The target is a helix-turn-helix transcriptional regulator from the Terrabacteria group.

Target sequence: MDQLAGGPMPGQTTIADTSATPIAPEDCPVRDVLNRIGDKWSVLVLNLLGDGSRRFTELRNDIDGISQRMLTVTLRGLERDGLLTRTVHPVVPPRVDYELTELGRSLSETISSLVAWAEENRPLIDRSRTVYDQSALESAS

Starting binder sequence: MEKYIQAVEYYKREIAENFGDPDDQSPVVAQQMEHLLTIIKIAEKEHSKKEIKELRQFAIRQFQELIAENDLTKKQIRMVEKLIKSLQ

Co-folded model of the target and the binder:
């Protein structure tokens, strides 16, 4: 490991030996998933599609506060990631349906497990926050 | 054929309305243009080349009218002109 001292010049091709084995952000699939589930609109869309195919207008009506632009961008991102498919129907008026792929359904199930954990443990988290905040307030006074 | 003509008219109205929205709806309009082109490709599987040529010319006229009848920004005009070129 110490023989890597020449790595910074001329290129920085070596991983710094002063830390544990770092994982580059672009090589970490967990980071990609966390970025997706950290997007509130993406999680809501995935959850609604878990119950079956939906039209664009149904998704917009069922997601409070989402604009048409936000929903369009969100759906495009989920489609790009292979989590849903889009089907255009040439009826009058034209209809566009969205449906989870197998990959999208698998992610939706994982998110549901995370949500369940959060809901089950909320009282413990709230109590811990109250104790911590009370202690910090007493220190400040 | 009638449903495809009606789909062109539908998207002309929807795109004009979205161009008039005070919030920038360019991503929505872009997707609507993609949907229209998809619908025309579906029509190509069901109709003769002559009928499709007429449908494409009808669509071109509708979107030329959209440019002429609306107070569009330069960006919005470029979007519609790209659609018209794709219809040719």
């Amino acid at each position: 490991m110490d023989q890597l001292a020449g790595g910074p010049m001329p290129g920085q091709t070596t991983i710094a030996d002063t830390s544990a084995t770092p994982i580059a952000p672009e090589d970490c699939p967990v980071r990609d998933v966390l970025n997706r589930i950290g997007d509130k609109w993406s999680v809501l869309v995935l959850n609604l599609l878990g119950d079956g195919s939906r039209r664009f207008t149904e998704l917009r009506n069922d997601i409070d506060g989402i604009s048409q632009r936000m929903l369009t961008v969100t759906l495009r991102g989920l489609e790009r990631d292979g989590l849903l498919t889009r089907t255009v129907h040439p009826v009058v008026p034209p209809r566009v349906d969205y449906e989870l792929t197998e990959l999208g359904r698998s992610l939706s199930e994982t998110i549901s497990s995370l949500v369940a954990w959060a809901e089950e443990n909320r009282p413990l988290i709230d109590r811990s926050r109250t104790v911590y905040d009370q202690s910090a307030l007493e220190s400040a006074s | 054929m009638e449903k495809y003509i009606q789909a062109v008219e539908y998207y002309k109205r929807e795109i004009a309305e979205n161009f008039g929205d005070p919030d920038d709806q360019s991503p929505v309009v872009a997707q609507q243009m993609e949907h229209l082109l998809t619908i025309i490709k579906i029509a190509e599987k069901e109709h003769s080349k002559k009928e499709i040529k007429e449908l494409r010319q009808f669509a071109i006229r509708q979107f030329q009218e959209l440019i002429a009848e609306n107070d569009l920004t330069k960006k919005q005009i470029r979007m519609v002109e790209k659609l018209i070129k794709s219809l040719q």

All structures and outcomes described here are computed predictions, and none has been verified by measurement.

What happens when the binder's first helix takes the change Tyr11→Glu?

Prediction: Computed binding goes down, and the starting design is kept. An aromatic ring gives way to a negatively charged side chain, but the model cannot place either version reliably on the target, so contacts offer no explanation.

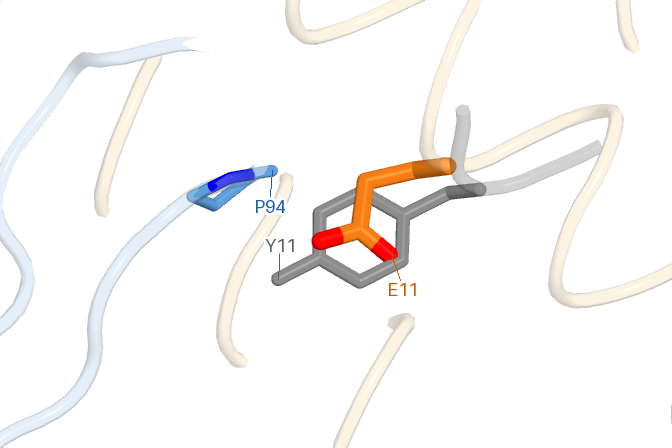
Tyr11→Glu is shown with target Pro94, with the old side chain in gray, the new one in orange and the target in blue. These views use one predicted model apiece and draw its polar contacts as dashes; the text goes by what most predictions agree on, which may be fewer bonds.

How does the neighboring change in the first helix, Tyr10→Ala, compare with the starting design?

Prediction: This candidate is less likely to bind, by the model, so Tyr10 stays. Alanine removes the whole ring and its hydroxyl. With neither design settled on the target, the decline cannot be traced to a particular contact.

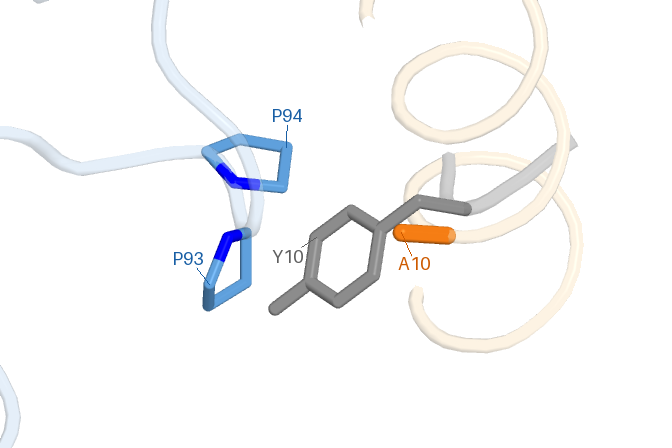
Tyr10→Ala is shown with target Pro93 and Pro94.

What does Gly20→Ala do, further along the binder's first helix?

Prediction: The change is expected to enhance affinity greatly, and Ala20 is carried forward in the best design so far. The glycine version has no dependable placement, and Ala20 makes no consistent contact with the target, so the benefit is probably indirect. Alanine favors a helical backbone more than flexible glycine does, and it may steady the binder's fold.

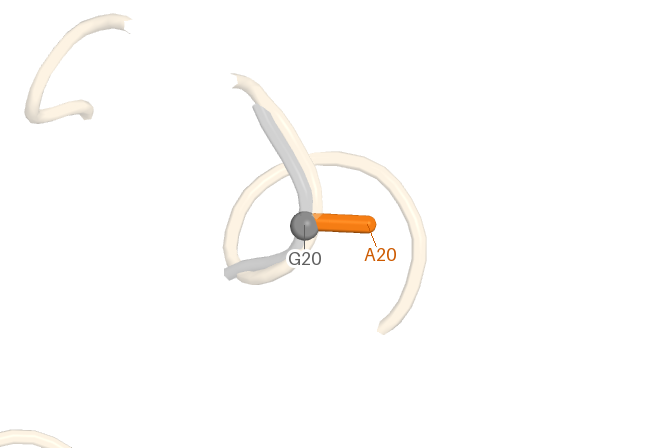
Gly20→Ala is shown with no target residue near enough to draw.

With Ala20 in place, what follows from Ile42→Leu in the binder's second helix?

Prediction: Computed binding falls sharply, and Ile42 is retained. Isoleucine rests against target Pro90, whereas the leucine candidate has no reliable position on the target. The side chains are equal in size but branch at different carbons, which suggests that shape matters here as well as hydrophobicity.

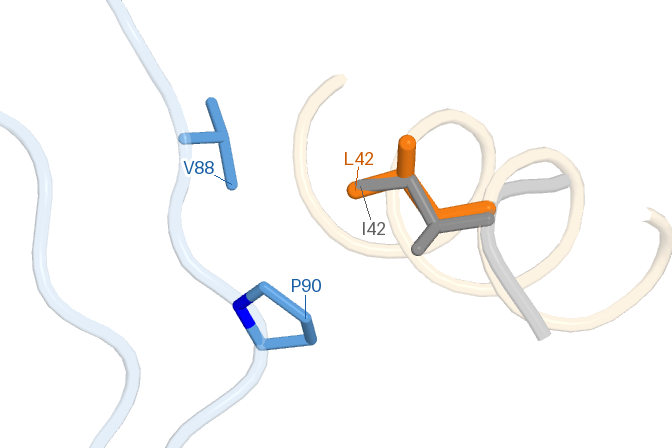
Ile42→Leu is shown with target Val88 and Pro90.

How does the binder respond to Pro27→Asp, early in its second helix?

Prediction: It is more likely to bind, by the model, and Asp27 joins Ala20 in the best design so far. Proline lies against target Arg69. Aspartate forms a salt bridge with that arginine and also touches Val73 in the same target helix. Pairing a negative side chain with a positive one plausibly accounts for the gain in this design.

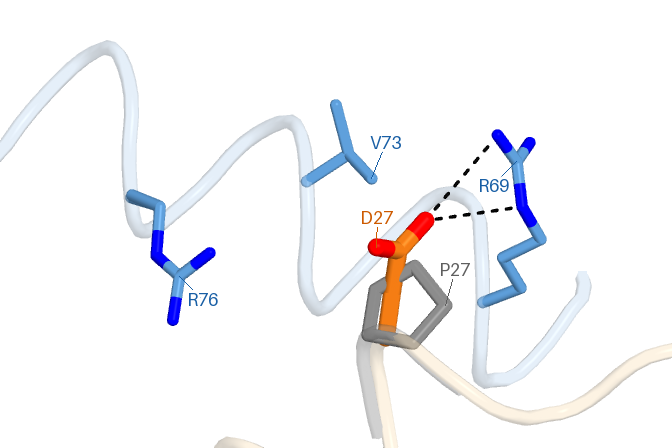
Pro27→Asp is shown with target Arg69, Val73 and Arg76.

What is the effect of Ile39→Val in the binder's second helix?

Prediction: This change is expected to reduce affinity greatly and is set aside. Ile39 reaches target Val88 in a strand and Pro90 and Pro94 in the adjoining loop, while the shorter valine reaches only Pro90. Elsewhere, binder Gln25 loses its hydrogen bond to target Gln68, and target Arg76 trades its salt bridge with binder Glu34 for one with Asp27. Removing a single carbon seems to loosen the nonpolar fit and shift how the binder sits.

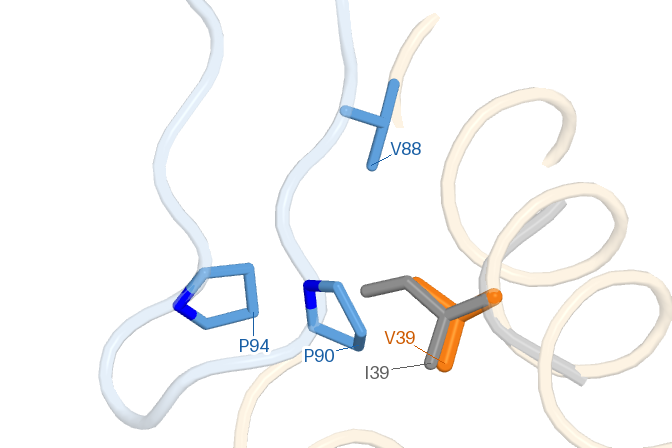
Ile39→Val is shown with target Val88, Pro90 and Pro94.

How does a candidate with Lys3→Tyr, near the start of the binder's first helix, fare?

Prediction: By the model, it is far less likely to bind, so Lys3 remains. The lysine only grazes target Pro90 and Val92, yet with tyrosine the binder can no longer be placed with confidence. Such light contacts do not explain so large an effect, although a bulky ring may be harder to accommodate than a flexible chain.

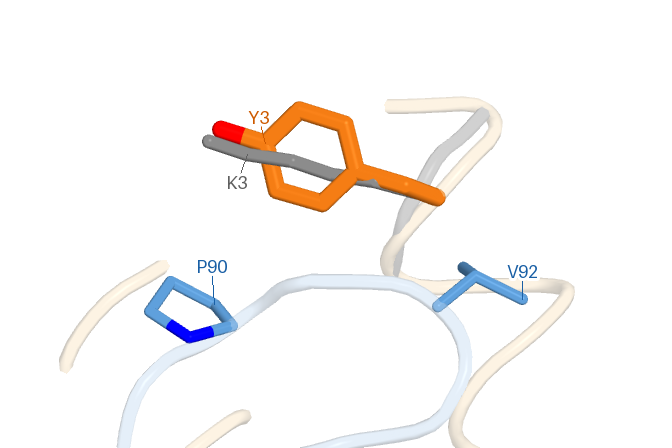
Lys3→Tyr is shown with target Pro90 and Val92.

Back in the binder's second helix, what comes of Ile39→Met?

Prediction: Computed binding goes down steeply, and Ile39 stays. Methionine touches target Val88, Pro90 and Pro94, just as isoleucine does. However, binder Asn18 and Gln25 lose their hydrogen bonds to target Gln68, and target Arg76 again switches from binder Glu34 to Asp27. The longer, unbranched chain may keep its local partners at the cost of the fit elsewhere.

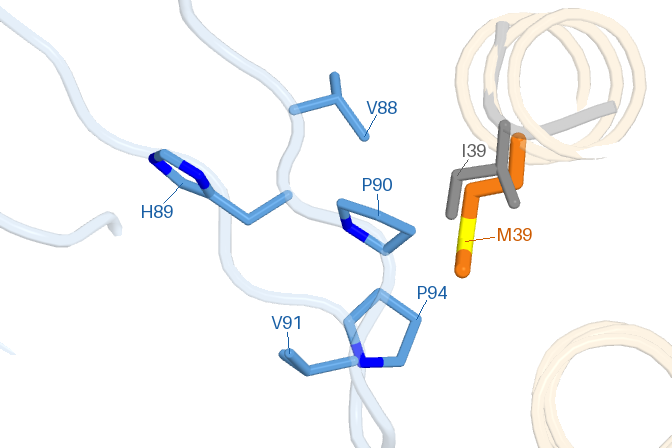
Ile39→Met is shown with target Val88, His89, Pro90, Val91 and Pro94.

What does the model make of Tyr10→Phe in the binder's first helix?

Prediction: A large loss of affinity is expected, and the change is dropped. Tyr10 lies against Pro93 and Pro94 of the target loop, a common pairing of aromatic and proline rings. Phenylalanine lacks only the hydroxyl, but its candidate finds no dependable placement. Since alanine also fares worse, the whole tyrosine appears to matter, though the contacts reveal no specific role for its hydroxyl.

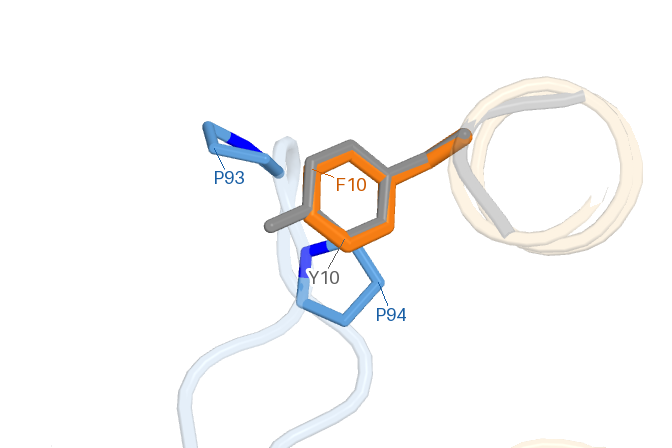
Tyr10→Phe is shown with target Pro93 and Pro94, with the variant laid onto the earlier design's pose.

In the same binder helix, which way does Tyr4→Gln move the design?

Prediction: The candidate is much less likely to bind, by the model, and Tyr4 is kept. The tyrosine sits against target Pro90, while the glutamine version has no clear position on the target. A flexible polar amide probably cannot replace the broad surface that a ring offers to proline.

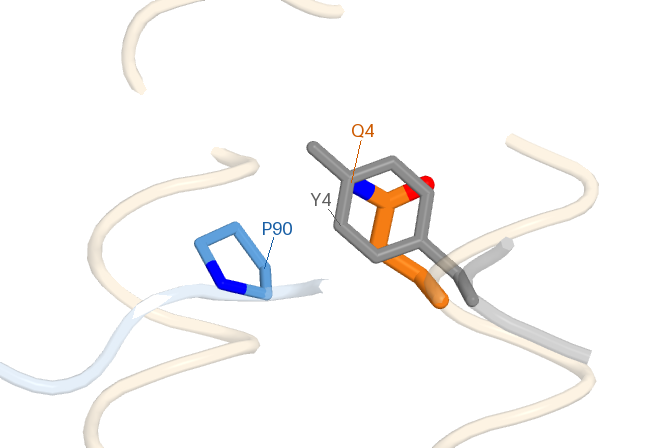
Tyr4→Gln is shown with target Pro90.

What happens with His35→Asp, in the middle of the binder's second helix?

Prediction: Computed binding goes up, and the best design so far now carries Ala20, Asp27 and Asp35. Histidine hydrogen-bonds to target Arg86 and rests against Arg86, Val88 and Val96 in the target's strands. Aspartate gives up Val96, keeps Val88 and forms a salt bridge with Arg86. Nearby, binder Gln31 goes from hydrogen bonding with that arginine to lying against it. The new charge pair seems to outweigh what is lost.

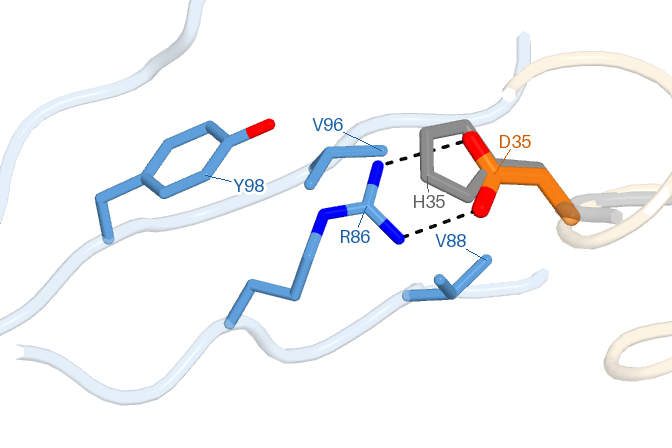
His35→Asp is shown with target Arg86, Val88, Val96 and Tyr98.

In this background, what is the result of Asp27→Pro, which restores the binder's starting residue?

Prediction: Computed binding is about the same, and Asp27 stays. Here aspartate forms salt bridges with target Arg69 and Arg76 and touches Val73. Proline rests against Arg69 and Val73, while binder Asp24 gains a salt bridge and a backbone hydrogen bond with Arg69. That neighboring acid may compensate, so the earlier advantage of Asp27 appears to depend on the rest of the design.

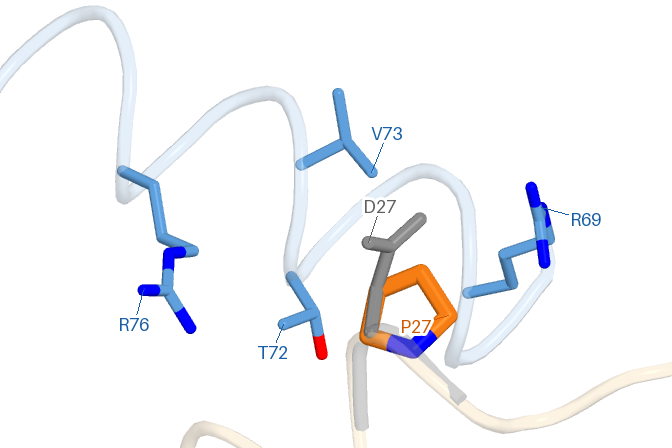
Asp27→Pro is shown with target Arg69, Thr72, Val73 and Arg76.

How does Thr38→Ile in the binder's second helix compare with the best design so far?

Prediction: Expected affinity is essentially unchanged, and Thr38 is retained. Both side chains lie against target Val88. They branch at the same carbon, and the extra nonpolar bulk of isoleucine finds no new partner, which may be why either serves.

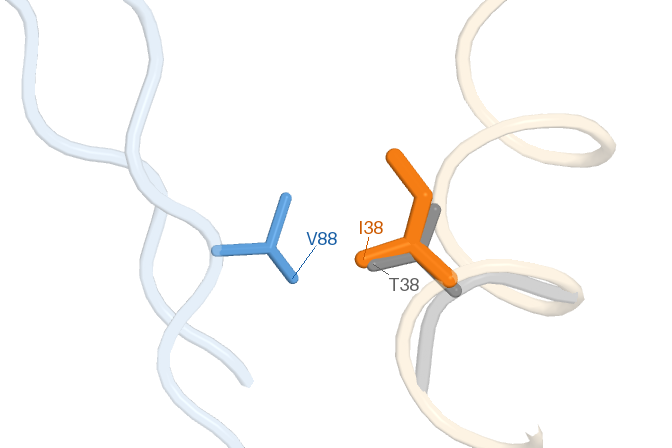
Thr38→Ile is shown with target Val88.

What follows from Gln6→Met in the binder's first helix?

Prediction: The model finds this candidate about as likely to bind, so Gln6 remains. Glutamine and methionine both touch Val92 in the target loop. They are similar in length, and this contact seems insensitive to whether the tip is polar.

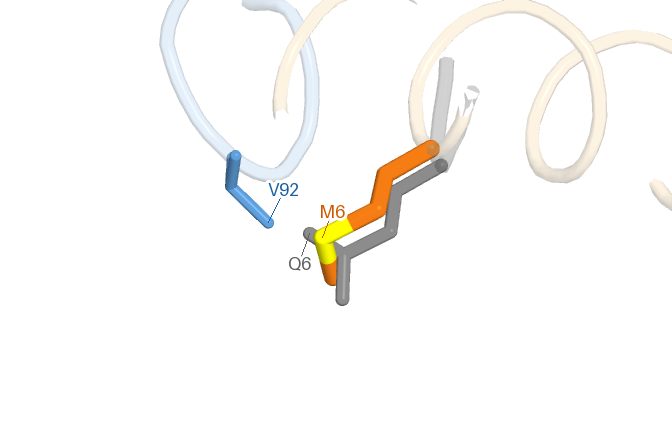
Gln6→Met is shown with target Val92.

What does Ile39→Phe do in the binder's second helix?

Prediction: It is expected to reduce affinity and is not adopted. Phenylalanine keeps isoleucine's contacts with target Val88, Pro90 and Pro94 and adds His89 and Val91. Binder Lys3 gains a hydrogen bond to the backbone of target Pro90, but binder Asp35 loses touch with target Val88. Taken with valine and methionine, this suggests that the site prefers isoleucine's particular size and shape.

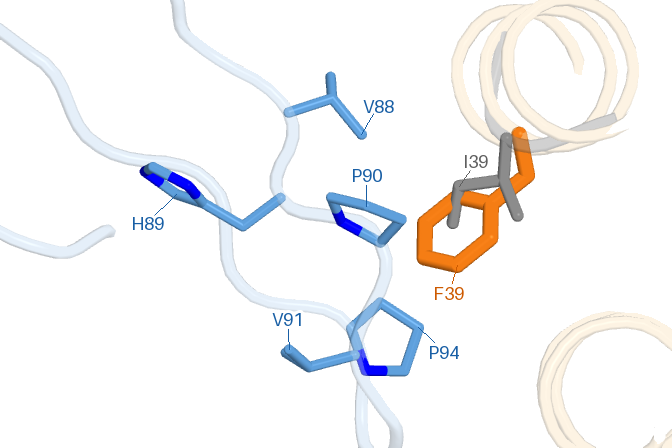
Ile39→Phe is shown with target Val88, His89, Pro90, Val91 and Pro94.

How does the binder fare with Gln31→Trp, also in its second helix?

Prediction: Computed binding goes down, and Gln31 is kept. Glutamine lies against target Thr72 and Arg86. Tryptophan keeps these and reaches target Leu75, Arg76 and Tyr98, while binder Val28 gains contact with target Thr72. The added contacts do not explain the decline, although the large ring may suit these partly charged surroundings poorly.

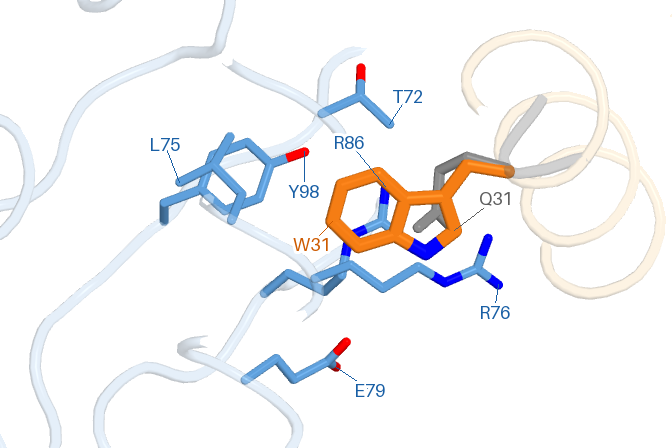
Gln31→Trp is shown with target Thr72, Leu75, Arg76, Glu79, Arg86 and Tyr98.

The best design overall combines Gly20→Ala, Pro27→Asp and His35→Asp. By the model, it is far more likely to bind than the starting design, and its interface is predicted with confidence.

Final binder sequence: MEKYIQAVEYYKREIAENFADPDDQSDVVAQQMEDLLTIIKIAEKEHSKKEIKELRQFAIRQFQELIAENDLTKKQIRMVEKLIKSLQ

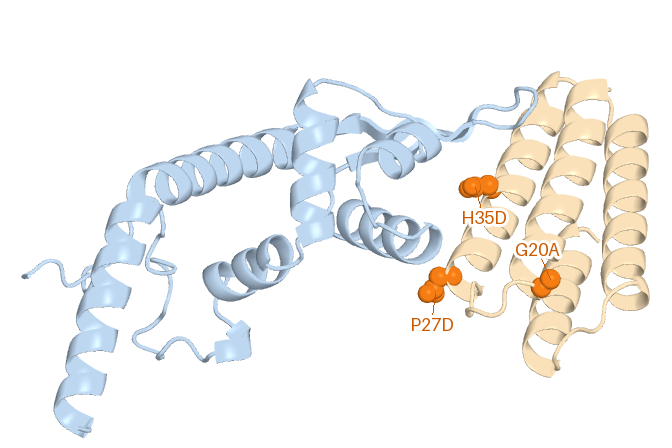
The final complex is shown with the target in pale blue, the binder in pale orange and the side chains that differ from the start as orange spheres.

Against this target, the predictions favor closely fitted side chains around the proline-rich loop. The binder's first helix supplies tyrosines: Tyr4 meets target Pro90, Tyr10 meets Pro93 and Pro94, and Tyr11 meets Pro94. Its second helix supplies isoleucines, with Ile39 against target Val88, Pro90 and Pro94, and Ile42 against Pro90. Binder positions 6 and 38, facing target Val92 and Val88, are more tolerant and accept either of the side chains tried at each.

Opposite the target's arginines, the predictions favor acids: binder Asp35 for Arg86 and Asp27 for Arg69 and Arg76, although proline at 27 does about as well once Asp35 is present. Binder Asn18 adds a hydrogen bond to target Gln68, Val28 lies against target Gln68 and Arg69, and Gln31 touches target Thr72 and Arg86. Away from these contacts, alanine is strongly favored over glycine at binder position 20.

The changes to avoid, by the model, are replacing the binder's interface tyrosines, putting large rings at positions 3 or 31, and reshaping Ile39 or Ile42, even with a closely related hydrophobic residue.